An arginine on a helix marks the site studied here on a TusA-related sulfurtransferase from Betaproteobacteria. Beside it lie the target's N-terminal strand and an aspartate-bearing turn between two other strands. The binder was an antibody Fv.

Target sequence: MKTLDVCGLSCPEPVVRTQAALKALPAGESLAVLADTATARDNILRTATQAGCRVRADNDGDAFRIVLTKA

Starting heavy and light chains: VH: EVQLVESGAEVKKPGASVKVSCKASGYTFTKYQITWVRQAPGQGLEWMGWISPSGGRKNYAQRLQGRVTMTTDTSTSTAYMELRSLRSDDTAVYYCARRLRGGPESLKKRRQPWGQGTLVTVSS VL: DIQMTQSPSSLSASVGDRVTITCRASQSIFSSVNWYQQKPGKAPKLLISAAGIRLSGVPSRFSGSGSGTDFTLTISSLQPDDFATYYCQQSYISPLTFGQGTKLEIK

This is the structural model for those sequences.
Amino acid sequence: MKTLDVCGLSCPEPVVRTQAALKALPAGESLAVLADTATARDNILRTATQAGCRVRADNDGDAFRIVLTKA
Amino acid sequence: EVQLVESGAEVKKPGASVKVSCKASGYTFTKYQITWVRQAPGQGLEWMGWISPSGGRKNYAQRLQGRVTMTTDTSTSTAYMELRSLRSDDTAVYYCARRLRGGPESLKKRRQPWGQGTLVTVSS
Amino acid sequence: DIQMTQSPSSLSASVGDRVTITCRASQSIFSSVNWYQQKPGKAPKLLISAAGIRLSGVPSRFSGSGSGTDFTLTISSLQPDDFATYYCQQSYISPLTFGQGTKLEIK
């Protein structure tokens, strides 16, 4: 599973980069995204859900780990 | 002062395992991931993976999956990288580094701490 | 995996020269490029992150630019301390691959 790191980026960059990585992701595959704010986490979850992905999020130390599975 | 101090050089035979330590000081160990990078003699840098000390999350290079284990001990502020089933092409200097995170203003004020490197020689 | 291709592989230059090293990614990585300097027997030193952000203690003669797939590291006036090997690294998506390196030697 590949990991995309969007920590330290200001909105909208975490979502923009996640969308680009999802576009390149084959159907049925998963992507991990690391984000460092709850705002970035929530925006990524919302955007990926709207795109039809299965989503979950966990804490990973001071960061959030969001797993996106493309339909 | 932030420091990462690695364990000493090792000589191993093919098929053995090696465990390199990286002791951190001068910062809150659980706040930052530790990245491992290796470099074979005369060759370029190879990213091996990273570990998050506070959550135990790991991300390994796919080509090392199944042979590498990264761990931490928060009570000693030490990260470990174990490589099993060693081959001659695993001969390299193994580095630990603190993973940098942050936006432009944070990055301008920081340095990336690196360990001094650990030479692991695999020879029959 | 994203491949990072550096050019040139090696370079001879004199003190005072302007040096440019390039790095090309096999796909767009936005500005997610790091540049490292490494001297023999030493750990790599991160000079530039996010394509153009110079880290603390890095001399102003080092600059980085680019976005998308094409990136450059420039040394505006080469100093004796700058003879080293330079690596780019993409920091966009794992595995965080390095370029093959550019060895900068004294002429």
């Amino acid at each position: 599973m590949k990991t995309l790191d969007v920590c330290g980026l200001s909105c909208p960059e975490p979502v923009v980069r996640t969308q680009a990585a999802l576009k390149a992701l084959p159907a049925g595959e998963s992507l991990a995204v690391l984000a460092d704010t709850a705002t970035a986490r929530d925006n990524i979850l919302r955007t990926a859900t709207q795109a039809g992905c299965r989503v979950r999020a966990d804490n990973d130390g001071d960061a959030f780990r969001i797993v996106l599975t493309k339909a | 002062e932030v420091q990462l101090v690695e364990s000493g050089a090792e000589v191993k035979k093919p098929g053995a395992s090696v465990k390199v330590s990286c002791k951190a000081s001068g910062y809150t160990f659980t706040k930052y991931q530790i990245t491992w990078v290796r470099q074979a003699p005369g060759q370029g840098l190879e990213w091996m993976g990273w570990i998050s000390p506070s959550g135990g999350r790991k991300n390994y290079a796919q080509r090392l999956q199944g042979r590498v284990t990264m761990t931490t001990d928060t009570s000693t502020s030490t990260a470990y990288m174990e490589l099993r089933s060693l081959r001659s092409d695993d001969t390299a200097v193994y580095y630990c580094a603190r993973r940098l995170r942050g936006g432009p203003e944070s990055l301008k004020k920081r340095r990336q701490p690196w360990g001094q490197g650990t030479l692991v020689t695999v020879s029959s | 995996d994203i491949q990072m291709t550096q050019s040139p592989s090696s370079l001879s230059a004199s003190v005072g020269d302007r040096v440019t090293i390039t790095c090309r990614a096999s796909q767009s990585i936005f500005s997610s490029v790091n540049w490292y300097q490494q001297k023999p027997g030493k750990a790599p030193k991160l000079l530039i992150s996010a394509a153009g952000i110079r880290l603390s203690g890095v001399p102003s003669r080092f600059s980085g630019s680019g976005s998308g797939t094409d990136f450059t590291l420039t040394i505006s006036s080469l100093q004796p301390d700058d003879f080293a090997t330079y690596y780019c690294q993409q920091s966009y998506i794992s595995p965080l691959t390095f370029g093959q390196g550019t060895k900068l030697e004294i002429k």

All structures were predicted, and every effect on binding was a computed judgment of the modelled interface rather than a measurement. Numbering runs sequentially along each chain. Antibody residues are marked heavy or light, and unmarked residues belong to the target.

The first variant carried light Y92F in CDR-L3, where tyrosine lay against Leu4 and hydrogen-bonded to the Arg17 backbone. It scored about level with the starting design and was not kept. Phenylalanine touched both residues and made a backbone hydrogen bond with Asp5, suggesting that the hydroxyl was dispensable.

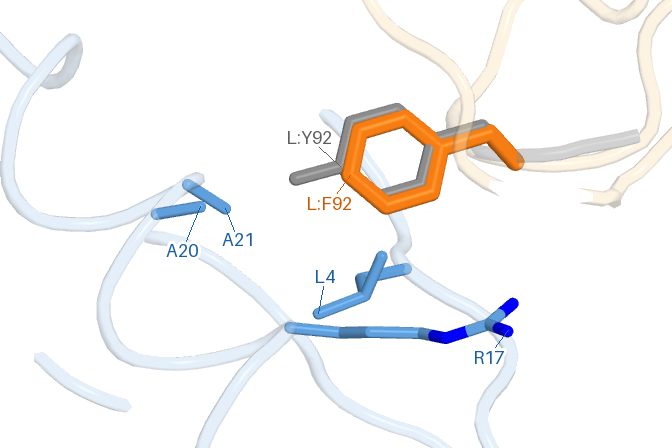
Light Y92F near Leu4 and Arg17, with the old side chain gray, the new one orange and target residues blue. These views use one predicted model apiece and draw its polar contacts as dashes; a bond that most other predictions lack is treated as absent in the text.

Heavy G55H replaced a CDR-H2 glycine that had no stable contact with the target. The score hardly moved, and the mutation was dropped. Histidine hydrogen-bonded to the target's Asn59 backbone, and heavy Gln33 to Asp60, but neither bond brought a clear benefit.

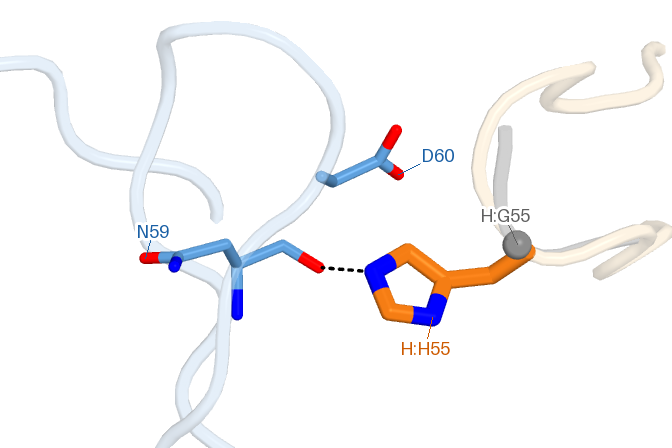
Heavy G55H near target Asn59 and Asp60, with the earlier binder superposed on the new pose.

Light F30V altered the CDR-L1 phenylalanine resting on Val16, Arg17 and Ala20 in the helix. This variant scored far below the starting design and could not be placed reliably on the target. Valine was probably too short to cover the surface that the ring had spanned.

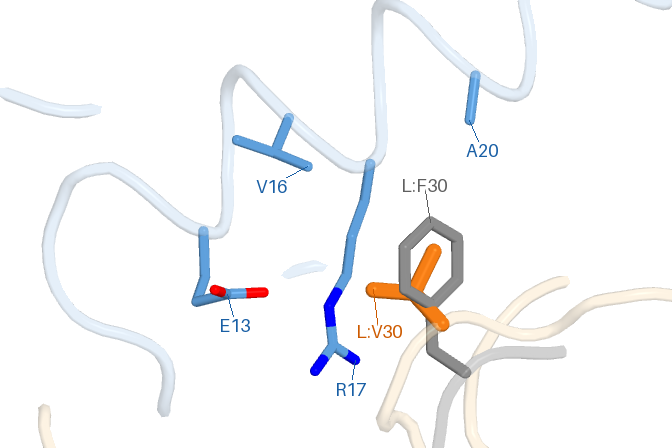
Light F30V beside Val16, Arg17 and Ala20.

Next, heavy N59L and G102K were combined with light F30Y. Heavy Asn59 had grazed Met1 and Thr3, heavy Gly102 had grazed Cys7 and Gly8, and light Phe30 had covered the helix. The score fell far below that of the start. With no dependable model of the complex, the loss could not be assigned to any one mutation.

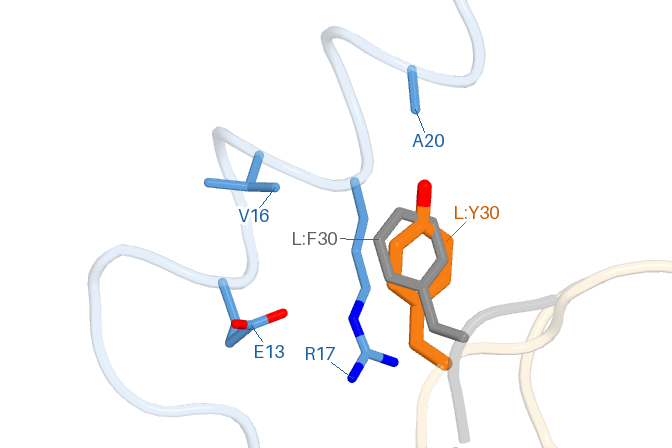
Light F30Y beside Val16, Arg17 and Ala20.

Heavy G102T, light F30L and light I93P changed the same glycine and phenylalanine, along with an isoleucine lying against Lys2 and Leu31. Together they scored far below the start, leaving the binding geometry uncertain. Removing the ring or constraining CDR-L3 with proline might have been responsible.

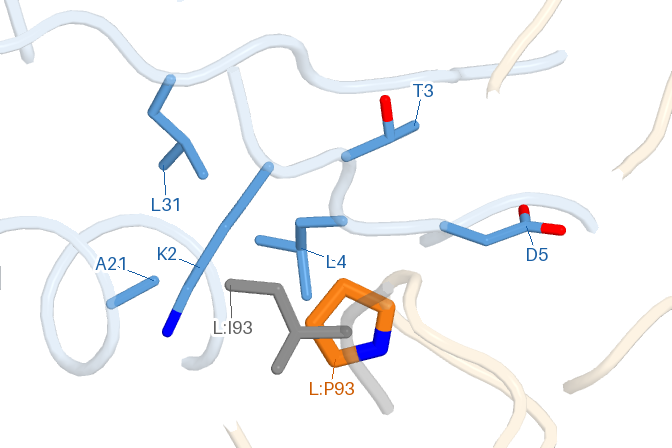
Light I93P near Lys2, Leu4 and Leu31, with the variant superposed on the earlier pose.

Another variant joined heavy W50R and S52D to light Y92P. The original residues had touched Thr3, hydrogen-bonded to Asp60, and contacted Leu4 and Arg17, respectively. It too scored far below the start and had no reliable placement. Two aromatic rings were gone and an acid had replaced a partner of Asp60, any of which could have been costly.

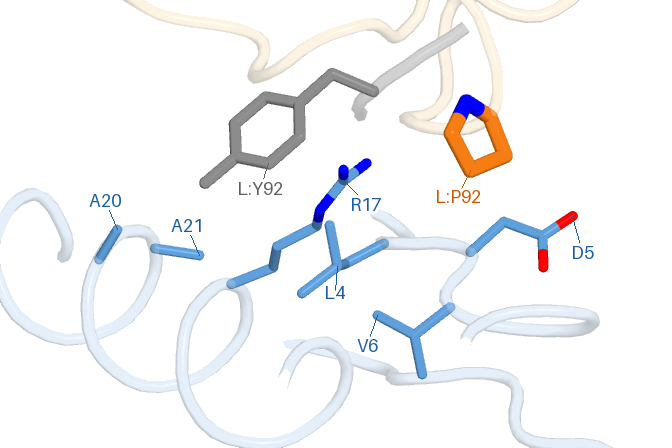
Light Y92P near Leu4, Asp5 and Arg17, with the variant superposed on the earlier pose.

Heavy R101K, at a CDR-H3 arginine touching Cys7, was paired with light I93L, at the contact with Lys2 and Leu31. The pair scored on a par with the start and was set aside. Lysine formed a salt bridge with Asp62 and leucine shifted to Leu4, so these conservative changes apparently exchanged comparable contacts.

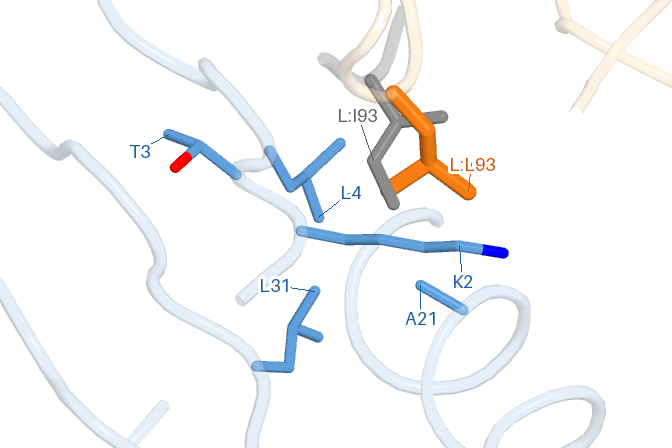
Light I93L among Lys2, Leu4 and Leu31.

Heavy R57N replaced a CDR-H2 arginine that formed a salt bridge with Asp58 and lay against Asp60 and the like-charged Arg65. It scored above the start and became the best design so far. Neutral asparagine still touched Arg65, and relief of the repulsion probably outweighed the lost salt bridge.

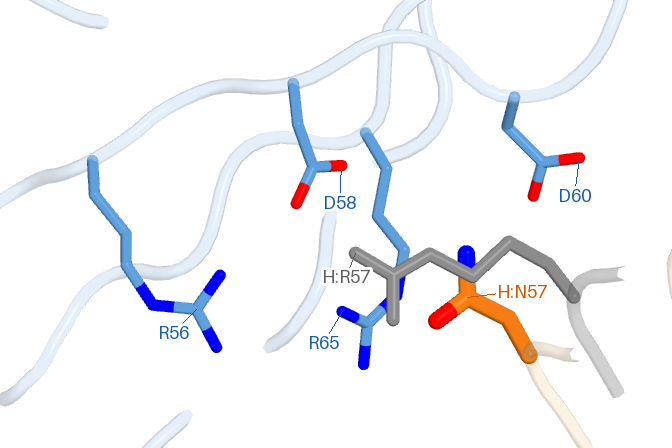
Heavy R57N near Asp58, Asp60 and Arg65.

On this background, light F30D put an acid in place of the ring, which now rested on Arg17 and Ala20. The result was a score far below the best design so far, with no trustworthy docking. Although aspartate can pair with arginine, it likely offered too little nonpolar surface, and nearby Glu13 might have repelled it.

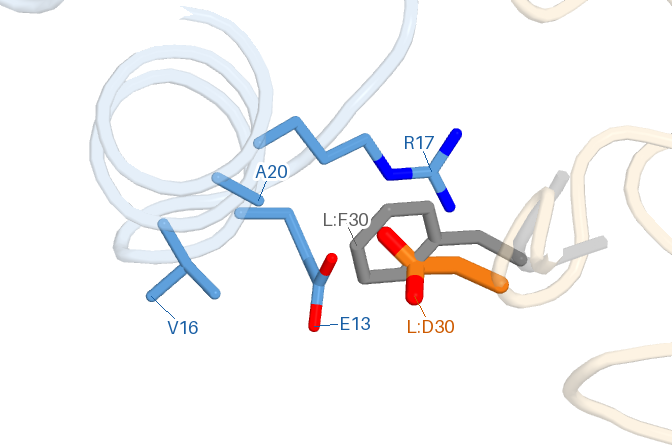
Light F30D beside Glu13, Arg17 and Ala20.

Light S94H changed a CDR-L3 serine that hydrogen-bonded to the Thr3 backbone through both main chain and side chain. The variant scored far below the best design so far. Histidine kept the main-chain bond and gained one to Asp5, but heavy Trp50, Asn57 and Asn59 lost their contacts with Thr3, Arg65 and Met1, respectively. Its bulk seemingly pushed CDR-H2 away from the target.

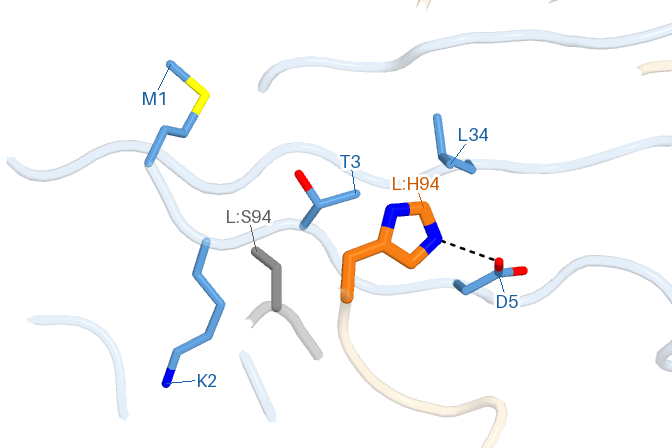
Light S94H near Met1, Thr3 and Asp5.

Light F30W and S94Y enlarged both the ring on the helix and the serine at Thr3. Their score was also far below the best design so far. Tryptophan covered Val16, Arg17 and Ala20, while tyrosine touched Thr3 and Leu34 and bonded to Asp5 but lost the Thr3 backbone bonds. Heavy Gly102 gained a hydrogen bond to Asp36, yet the same CDR-H2 contacts vanished as with histidine, casting suspicion on bulk at light position 94.

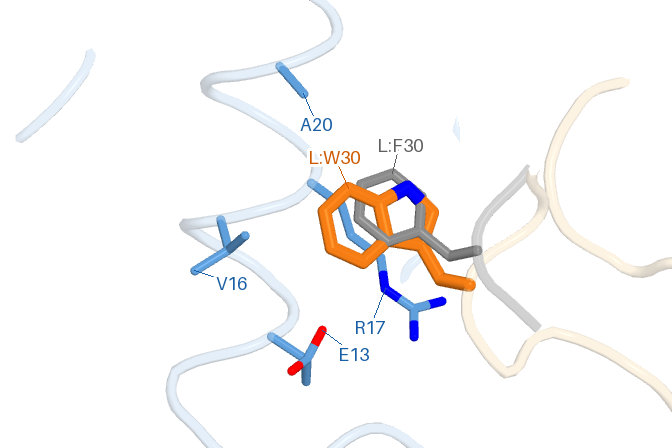
Light F30W beside Val16, Arg17 and Ala20.

Light F30I removed the ring from Arg17 and Ala20, while light S91A changed a serine that only brushed Asp5. This combination scored far below the best design so far and gave no credible complex. The earlier valine result made the missing ring the likelier cause.

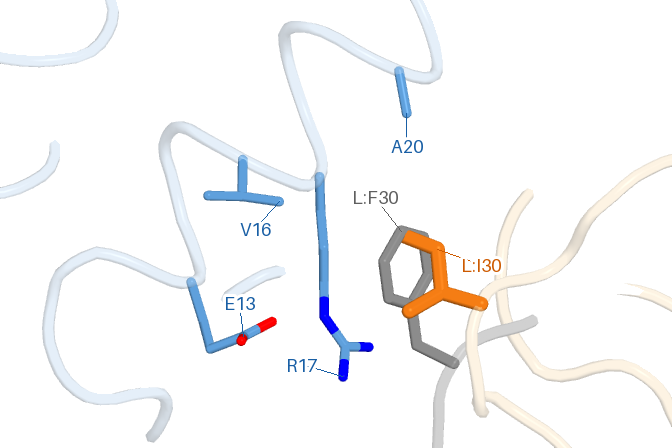
Light F30I beside Val16, Arg17 and Ala20.

Heavy S54R replaced a CDR-H2 serine hydrogen-bonded to the Gly61 backbone. It scored much the same as the best design so far and was not retained. Arginine found no lasting partner, which suggested that the serine's bond had contributed little.

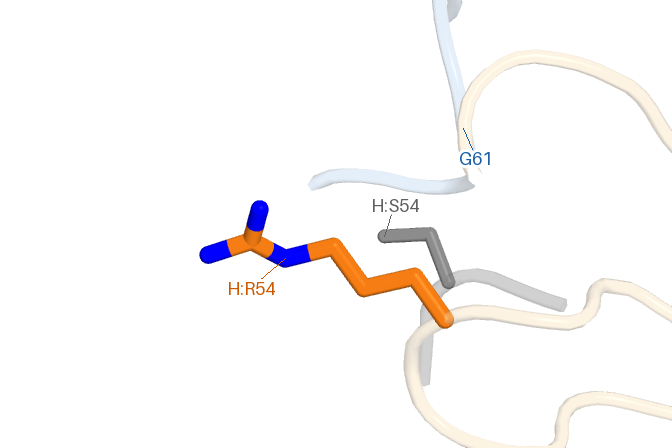
Heavy S54R near Gly61.

Light S94T added a methyl group to the serine bonded to the Thr3 backbone. It scored above the best design so far and was carried forward. Threonine preserved both hydrogen bonds and also nestled against Thr3, apparently filling a small space without the crowding caused by rings.

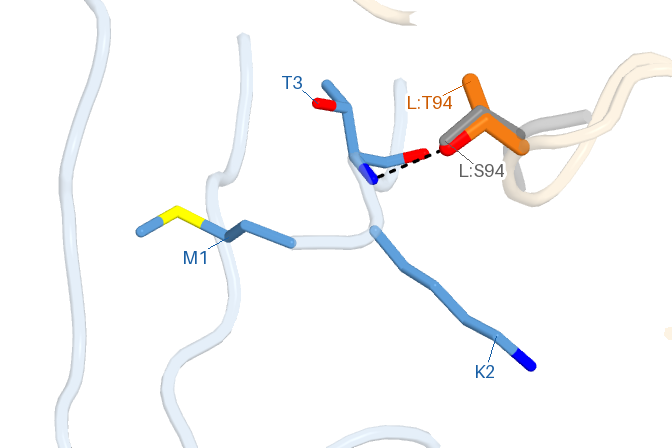
Light S94T near Lys2 and Thr3.

Heavy Q33Y, at a CDR-H1 glutamine just reaching Leu34 and Asp60, was combined with light F30Y at the contact with Arg17 and Ala20. Scoring above the best design so far, this variant took its place. Heavy Tyr33 lay against Leu34 and Asp60 and hydrogen-bonded to the latter, as heavy Ser54 now did, while light Tyr30 kept a ring on Arg17. The new heavy-chain contacts plausibly explained the gain, although the two mutations were not separated.

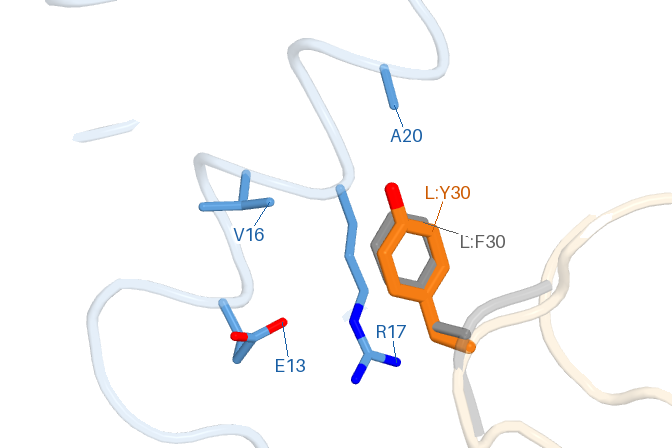
Light F30Y beside Arg17 and Ala20.

Heavy G102L replaced the glycine skimming Gly8 and Asp36, and light T94S removed the methyl group resting on Thr3. The variant scored below the best design so far. Leucine made only marginal contacts, and serine kept its bonds but lost the packing. Heavy Asn57 and Arg101 gained contacts with Asp60 and Asp62, respectively, without compensating. Undoing the threonine probably contributed, though leucine might have too.

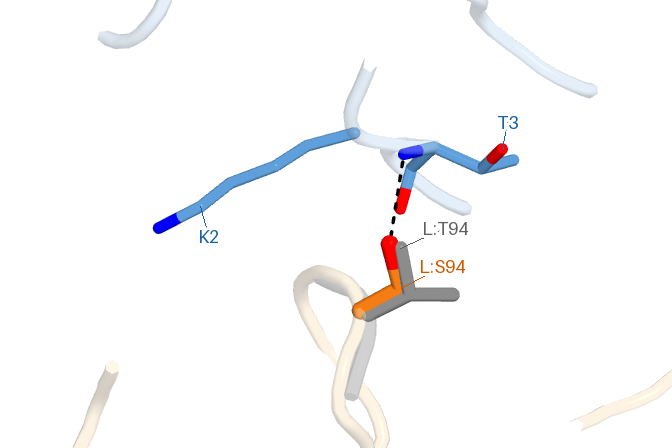
Light T94S near Lys2 and Thr3.

Heavy K31N and S54Y were tested with light S31T. The lysine had touched Asp62, the heavy serine had bonded to Asp60 and the Gly61 backbone, and the light serine had grazed Arg17. These mutations scored above the best design so far and were kept. Heavy Asn31 hydrogen-bonded to the side chain and backbone of Asp62, heavy Tyr54 covered target Asn59, Asp60 and Gly61, and light Thr31 bonded to Arg17. A closer fit to both turn and helix seemed likely, but individual contributions were unresolved.

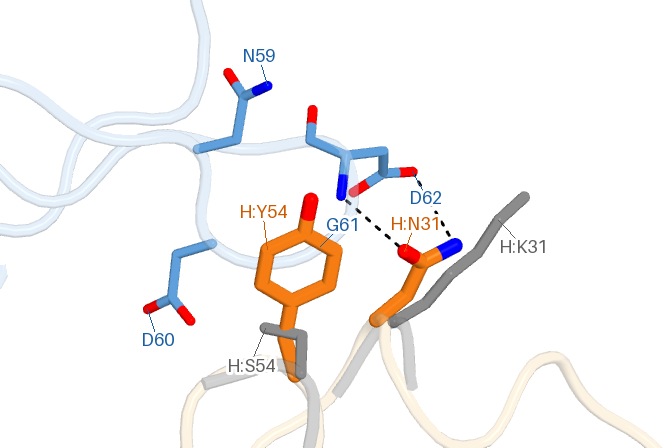
Heavy S54Y and K31N along target Asn59, Asp60, Gly61 and Asp62.

That variant was the best overall, scoring far above the start with a confidently predicted interface. It carried heavy K31N, Q33Y, S54Y and R57N, and light F30Y, S31T and S94T.

Final heavy and light chains: VH: EVQLVESGAEVKKPGASVKVSCKASGYTFTNYYITWVRQAPGQGLEWMGWISPYGGNKNYAQRLQGRVTMTTDTSTSTAYMELRSLRSDDTAVYYCARRLRGGPESLKKRRQPWGQGTLVTVSS VL: DIQMTQSPSSLSASVGDRVTITCRASQSIYTSVNWYQQKPGKAPKLLISAAGIRLSGVPSRFSGSGSGTDFTLTISSLQPDDFATYYCQQSYITPLTFGQGTKLEIK

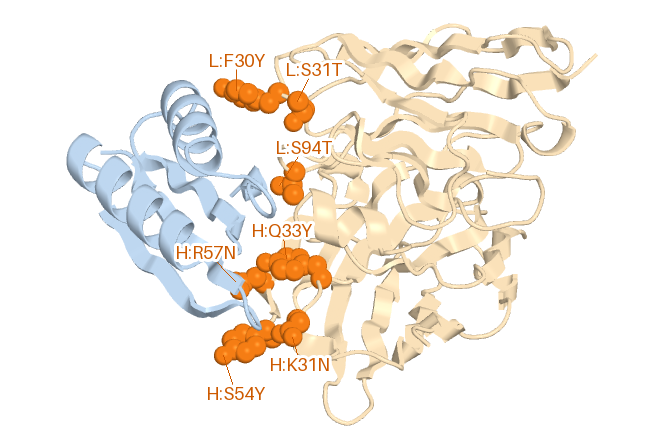
The final complex, with the target pale blue, the antibody pale orange and side chains that differ from the start as orange spheres.

At the helix, the predictions favored phenylalanine or tyrosine at light 30 against Arg17, with small hydroxyl residues at light 31 and 32 bonding to it. Along the N-terminal strand, they favored a ring at light 92 and a hydrophobic residue at light 93 over Leu4, and threonine at light 94 against Thr3. Heavy Trp50 on Thr3 and Leu34 and the salt bridge from heavy Arg99 to Asp5 were retained, but never tested alone.

At the Asp60 to Asp62 turn, the favored design offered tyrosines at heavy 33 and 54, hydrogen bonds from heavy Asn31 and Ser52, and a positive charge at heavy 101. Neutral asparagine was preferred at heavy 57, next to Arg65. The predictions argued against aliphatic or acidic residues at light 30, bulky residues at light 94, and a positive charge facing Arg65.